# Nanobody variants against a GGDEF domain-containing protein

The target was a GGDEF domain-containing protein, possibly just one domain of it: MPIREELEEEDRRVRQLRIAVHLALSVIGQTNMSLPQAQEMVAATRSMALRLFPGKELAFDLIYLPRFRRLLAERFDDSRPILSG

The starting nanobody, numbered sequentially along its chain, was: QVQLQESGGGLVQAGGSLRLSCTTSGRILIIYAVSWFRQAPGEEREFVGAIFRIVGSTYYADSVKGRFTISRDNAKNTFYLQMNSLKTEDTAVYYCAAGTGDGSLSTPENYDYWGQGTQVTVSS

Here is the predicted structure of the unmutated complex.
């Protein structure tokens, strides 16, 4: 049925996006890279998301961008105090 | 934490243009979005537009779409509001605000850091 095929394609695109976001977060969090390199990876992930879901720019920015923002701040904001313990 | 300072306000004739600046400093990496709001006397603050700091995507209130443009200069940590085709109804104090969480872009309560405001007056 055409509707079933559309739902299966939608599911494939959602899985692809989730994998790409998870991979980007892992690479930024676990490898040695500069802030500009990390920002380029966020931008590349966003570009891929928009190819999978054209016209959904705001949805990506609201759903996934906060995760990237928090990770970038954790990795690159040297002004945060570090507490021993 | 984050400091914001607006500049560039003034008096302009209807149909004219003006560019506002919002310079950010401090812990800028915690900024999720920078937004412009405006408030005329006796009115509530009105959302004008927003920019996501990391990716630079922009979103606008319907009342200003096509006339106002938000941009950024990452080297200067500065965000701009270019206002074209100004109308007397655009007269207000303009504020920039920075939010560090998520949520609606158009809700002033989602923004933790505010500038002091700059007056824009559009004469007919």
């Amino acid at each position: 049925m055409p509707i079933r095929e559309e739902l299966e394609e939608e599911d494939r695109r959602v899985r692809q996006l989730r994998i790409a976001v998870h991979l980007a977060l892992s690479v930024i969090g676990q490898t040695n890279m500069s802030l500009p390199q990390a920002q380029e990876m966020v931008a590349a992930t966003r570009s891929m998301a928009l190819r999978l879901f054209p016209g959904k720019e705001l949805a990506f920015d609201l759903i996934y961008l906060p995760r990237f923002r928090r990770l970038l701040a954790e990795r690159f904001d040297d002004s945060r105090p570090i507490l021993s313990g | 934490q984050v400091q914001l300072q607006e500049s560039g306000g003034g008096l302009v004739q209807a149909g004219g243009s003006l560019r506002l600046s919002c310079t950010t400093s401090g812990r800028i990496l915690i900024i999720y979005a920078v937004s412009w709001f405006r408030q005329a006397p006796g009115e509530e603050r009105e959302f004008v537009g927003a920019i996501f700091r990391i990716v630079g995507s922009t979103y606008y209130a319907d009342s200003v779409k096509g006339r106002f443009t938000i941009s950024r200069d990452n080297a200067k940590n500065t965000f701009y509001l270019q206002m074209n085709s100004l109308k007397t109804e655009d007269t207000a104090v303009y504020y920039c605000a920075a939010g560090t969480g998520d949520g609606s872009l158009s809700t002033p309560e989602n923004y933790d850091y505010w500038g002091q405001g700059t007056q824009v007056t559009v004469s007919s």

Nothing was measured at the bench; every structure and every change in binding was a computed prediction.

## Side chains of CDR1 and CDR2

The first trial was Ile31→Asp in the binder's CDR1, and predicted affinity was far lower than for the starting design. Ile31 had only grazed target Arg69, and the variant could not be placed reliably on the target. So light a contact did little to explain the loss, and the start remained the current lead.

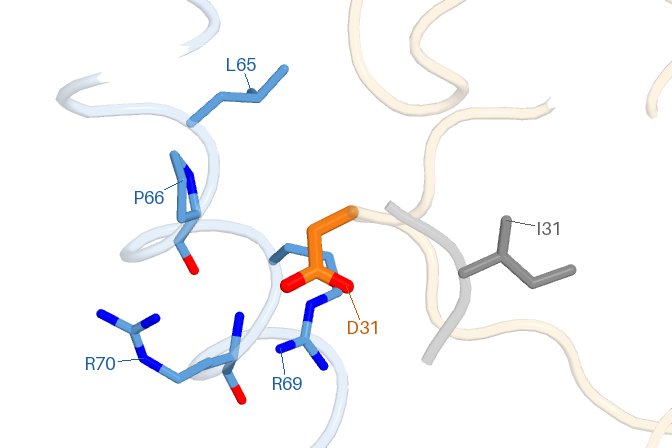
Ile31→Asp is overlaid on the earlier pose near target Leu65, Pro66, Arg69 and Arg70, with the old side chain gray, the new one orange and target residues blue. Here and below, any dashes link polar atoms that lie close in one sampled model; only those that persist from model to model count as bonds in the text.

So, Ile30→Glu/Ser57→Met against the current lead: this variant was predicted to bind much more weakly. Ile30 in CDR1 had brushed target Arg69, Ala73 and Asp77, while Ser57 in CDR2 had hydrogen-bonded to target Asp61. No dependable pose emerged. An acid near Asp77 or the missing serine hydroxyl could each have been responsible.

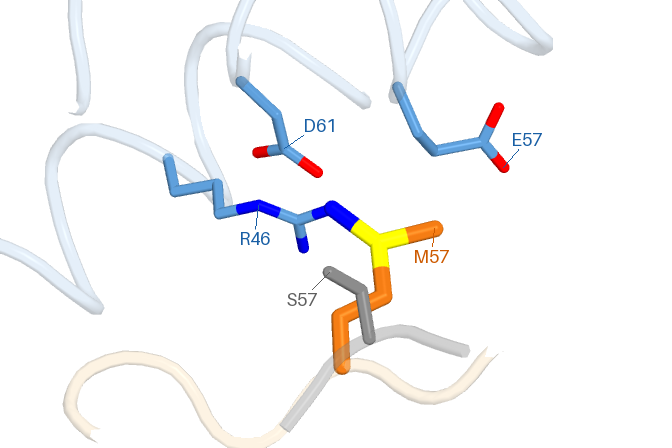
Ser57→Met is shown with target Arg46, Glu57 and Asp61.

With Phe52→Tyr included, the binder was expected to fall far short of the current lead. This CDR2 ring had rested against target Leu58, Asp61 and Leu65. The variant's placement was uncertain, but the added hydroxyl may have been hard to accommodate among those leucines.

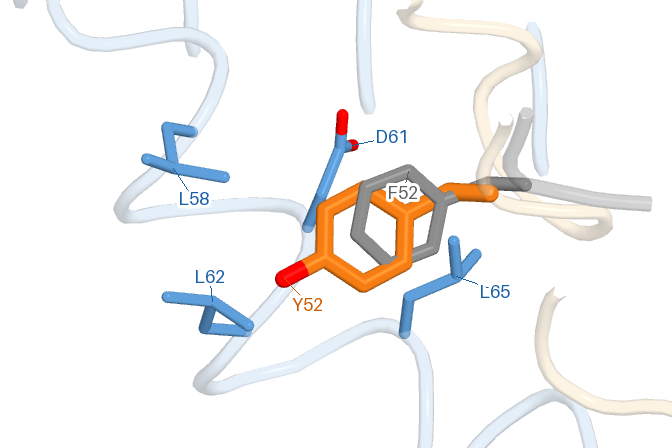
Phe52→Tyr is overlaid on the earlier pose beside target Leu58, Asp61, Leu62 and Leu65.

Predicted affinity for the Ile31→Leu variant went down. Leucine kept the hydrophobic character and merely moved the branch, yet no convincing pose resulted. Isoleucine's faint contact with target Arg69 offered no clear reason.

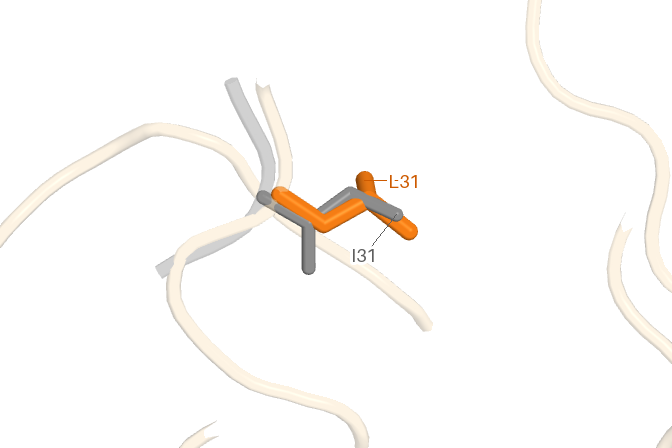
Ile31→Leu is shown with no target residue near enough to draw.

Next came Arg27→Trp/Phe52→Lys, and the prediction was sharply reduced binding. Arg27 in CDR1 had formed a salt bridge with target Asp77 and a hydrogen bond to target Ser79, despite the like charge of target Arg80 nearby. The pair removed the binder's arginine and put a charge in place of the packed Phe52 ring. Either could have hurt, and the pose was unresolved.

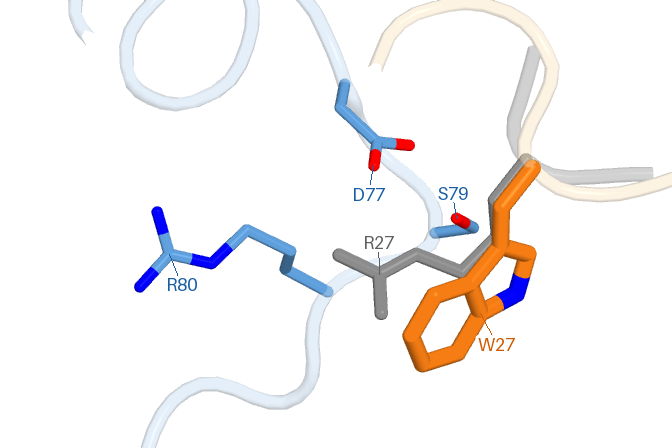
Arg27→Trp is overlaid on the earlier pose near target Asp77, Ser79 and Arg80.

For Ile54→Leu, in CDR2, predicted affinity was higher than the current lead's. Isoleucine had lain against target Val42, Arg69 and Leu72. Leucine kept Val42 and Leu72 and exchanged Arg69 for Phe68, suggesting that its shape better suited this hydrophobic patch. The variant became the current lead.

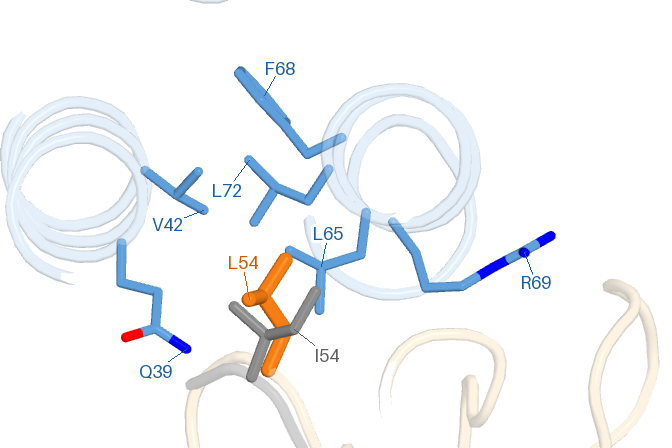
Ile54→Leu is shown among target Val42, Phe68, Arg69 and Leu72.

So, Ile30→Ser against that new lead: the variant was modelled as the weaker binder. Light contacts with target Arg69, Ala73 and Asp77 gave way to a hydrogen bond from the binder's backbone to Arg69. Such a bond needs no particular side chain, and apparently did not make up for losing isoleucine.

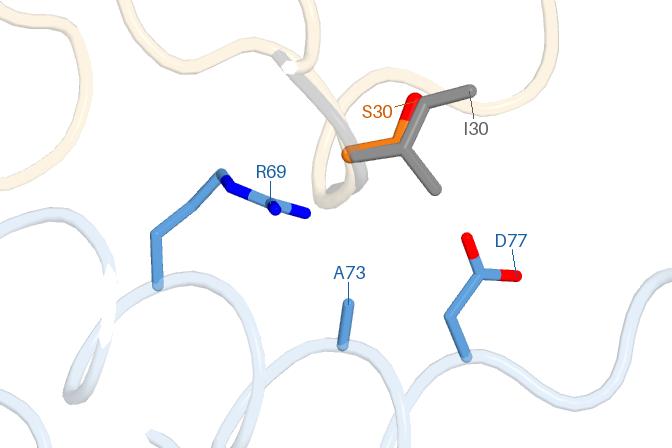
Ile30→Ser is shown with target Arg69, Ala73 and Asp77.

As long as it carried Leu29→Phe, the binder was predicted to trail the current lead badly. Leu29 in CDR1 had nestled against target Leu35, Phe76 and Asp77. With phenylalanine there was no trustworthy pose, perhaps because the rigid ring fitted that surface poorly.

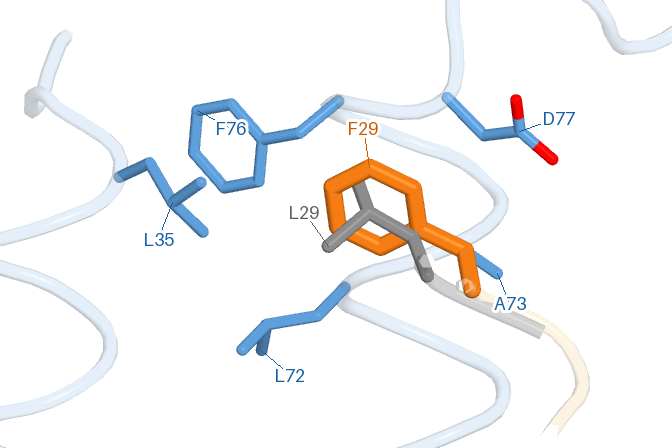
Leu29→Phe is shown near target Leu35, Ala73, Phe76 and Asp77.

Predicted affinity for Leu29→Ser dropped steeply. The pose was again uncertain, and a small polar side chain presumably could not replace leucine's packing against target Leu35 and Phe76. Taken with phenylalanine, this suggested that both size and hydrophobicity mattered here.

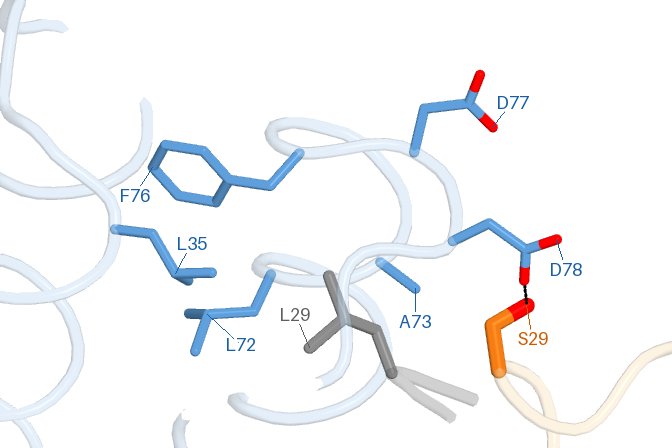
Leu29→Ser is shown near target Leu35, Leu72, Phe76 and Asp77.

Then came Ile31→Leu on the lead carrying Leu54, and the computed verdict was greatly reduced binding. Both isoleucine and leucine only skimmed target Arg69, so the contacts left this result unexplained.

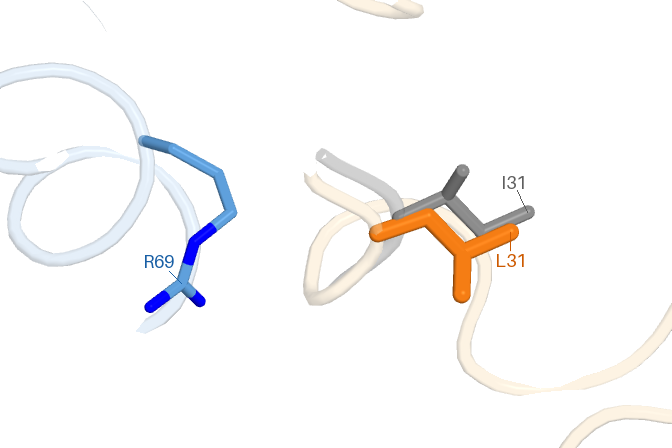
Ile31→Leu is shown beside target Arg69.

## Across the three loops and the target's helices

For Tyr32→Asp/Val55→Leu, predicted affinity was higher than the current lead's. Tyr32 in CDR1 had hydrogen-bonded to the backbone of target Asp61 and leaned on target Leu65 and Pro66; Asp32 lay against target Arg69 instead. In CDR2, Leu55 kept valine's contacts with target Arg46 and Leu65 and also reached Val42 and Ala43.

Elsewhere, binder Leu54, Thr100 and Leu105 gained packing with target Gln39, Arg69 and Leu62, respectively, while binder Leu29, Phe52 and Leu54 lost it with target Leu35, Leu58 and Val42. An acid beside an arginine and a longer hydrophobic side chain were both plausible benefits, but the trial did not separate them. Both mutations were carried forward.

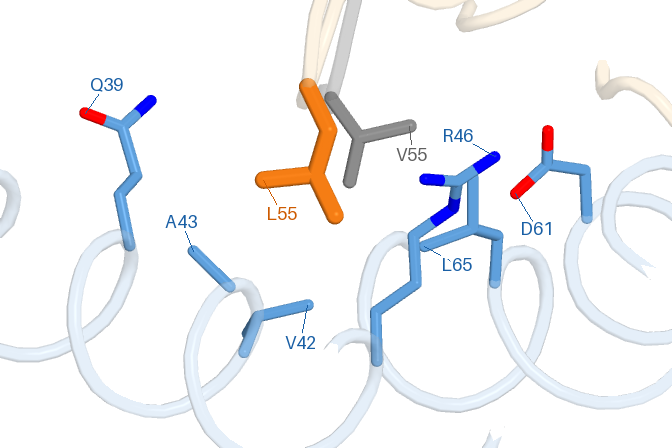
Val55→Leu is shown among target Val42, Ala43, Arg46 and Leu65.

So, Tyr59→Trp/Gly103→Glu against the updated lead: predicted binding was far weaker. Tyr59 in CDR2 had packed against target Glu57 and Leu58 and hydrogen-bonded to their backbone and to target Asp61. Gly103 in CDR3 had just grazed target Leu62. The variant had no reliable placement; losing the tyrosine hydroxyl or adding an acid near this acidic stretch might have been the cause.

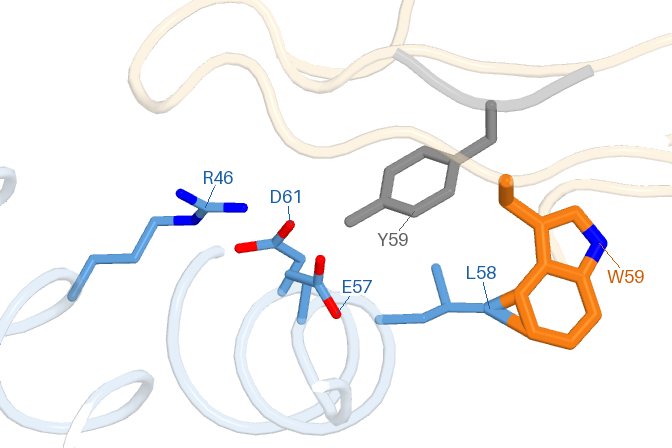
Tyr59→Trp is shown with target Arg46, Glu57, Leu58 and Asp61.

With Leu29→Ala/Asp32→Glu included, the binder was expected to lag far behind the current lead. Leu29 had been resting on target Ala73, Phe76 and Asp77, and Asp32 on target Arg69. No clear pose emerged. A cost from trimming Leu29 would have matched the earlier trials, though the longer acid could also have contributed.

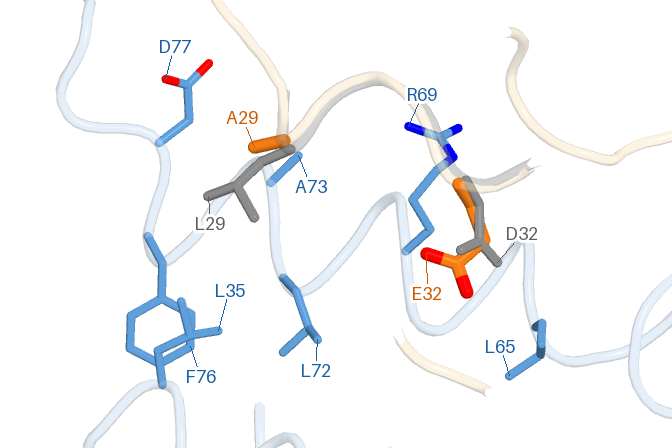
Leu29→Ala/Asp32→Glu is overlaid on the earlier pose near target Arg69, Ala73, Phe76 and Asp77.

Predicted affinity for Leu55→Thr fell a long way. Threonine held on to target Arg46 and Leu65 but no longer reached Val42 and Ala43. Binder Leu54 traded target Gln39 for Arg69, and binder Ser57 gained a hydrogen bond to target Arg46. Those additions apparently could not offset a shorter, more polar side chain at position 55.

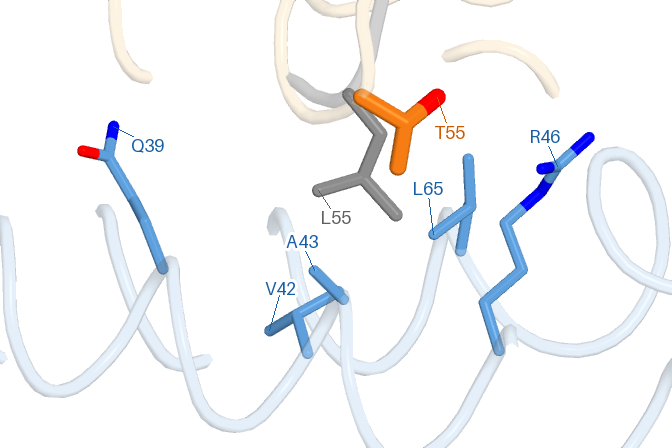
Leu55→Thr is shown among target Val42, Ala43, Arg46 and Leu65.

The next trial was Arg27→Gln, and the prediction was much poorer binding. Arginine's salt bridge to target Asp77 was replaced by glancing contacts with Asp77 and Asp78. Glutamine is polar but neutral, which pointed to the charge pairing as arginine's likely contribution.

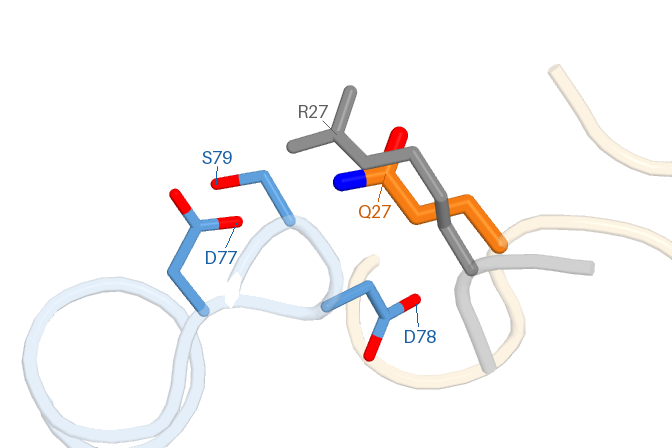
Arg27→Gln is shown with target Asp77, Asp78 and Ser79.

For Ser57→Arg/Gly101→Tyr, predicted affinity was far below the current lead's. Ser57 had hydrogen-bonded to target Asp61, and Gly101 in CDR3 had lightly met target Asp61, Leu62 and Pro66. The variant's position on the target was uncertain. Both mutations put a bulky residue where a small one had been, so either might have crowded the interface.

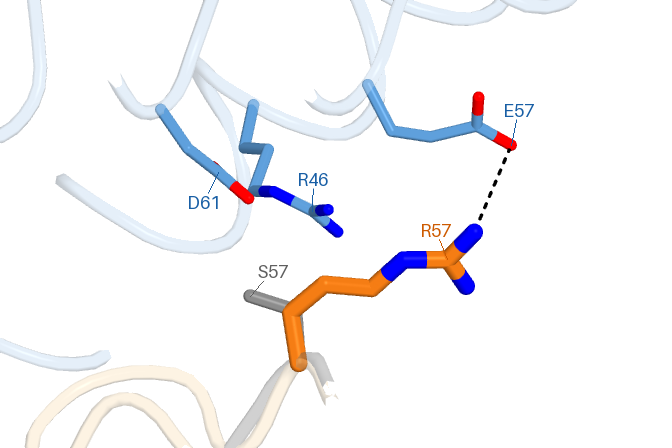
Ser57→Arg is shown with target Arg46, Glu57 and Asp61.

So, Gly99→Lys, in CDR3, against the current lead: the variant was computed to bind more tightly. Glycine had made no consistent target contact, and lysine only brushed target Leu62, too little to explain the gain. Elsewhere, binder Asp32 went from packing against target Arg69 to forming a salt bridge with it and also met target Pro66, while binder Phe52 regained target Leu58. Binder Leu29 and Thr100 lost packing with target Ala73 and Arg69, respectively. Lysine may have acted indirectly, by adjusting how the loops sat, and the mutation was kept.

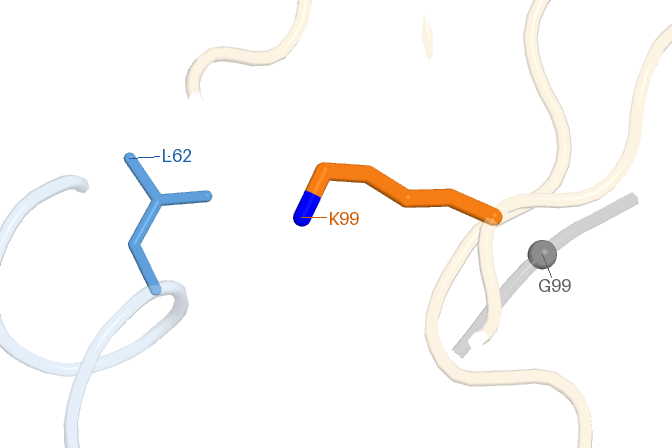
Gly99→Lys is shown beside target Leu62.

## The whole interface

The best design overall carried Tyr32→Asp/Ile54→Leu/Val55→Leu/Gly99→Lys. It was predicted to bind far better than the start, and its interface was modelled with confidence.

Its sequence was: QVQLQESGGGLVQAGGSLRLSCTTSGRILIIDAVSWFRQAPGEEREFVGAIFRLLGSTYYADSVKGRFTISRDNAKNTFYLQMNSLKTEDTAVYYCAAKTGDGSLSTPENYDYWGQGTQVTVSS

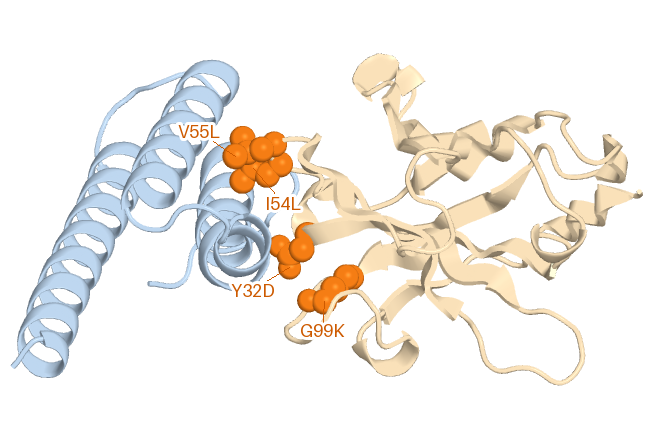
The final complex is shown with the target pale blue, the binder pale orange and the side chains that differ from the start as orange spheres.

The predictions favored a hydrophobic CDR2 set against the target's helices. Binder Phe52 lay on target Leu58, Leu62 and Leu65, binder Leu54 reached target Phe68 and Leu72, and binder Leu55 covered target Val42 and Ala43. Beside these, the binder's Ser57 and Tyr59 offered hydroxyls to target Asp61, though neither was mutated alone.

In CDR1, the favored residues were an arginine at 27 for target Asp77, a leucine at 29 and isoleucines at 30 and 31. The best design also paired its Asp32 with target Arg69, although that acid's contribution was never isolated. In CDR3, lysine was preferred to glycine at 99, while the Thr100 backbone hydrogen-bonded to target Arg69 and Leu105 rested on target Leu58 and Leu62.

The predictions argued against neutralizing binder position 27, putting a ring or a small residue at 29, and adding polarity at 30, 31, 52 or 55. They also called for care with side-chain shape, since the same change from isoleucine to leucine raised predicted affinity at 54 and lowered it at 31.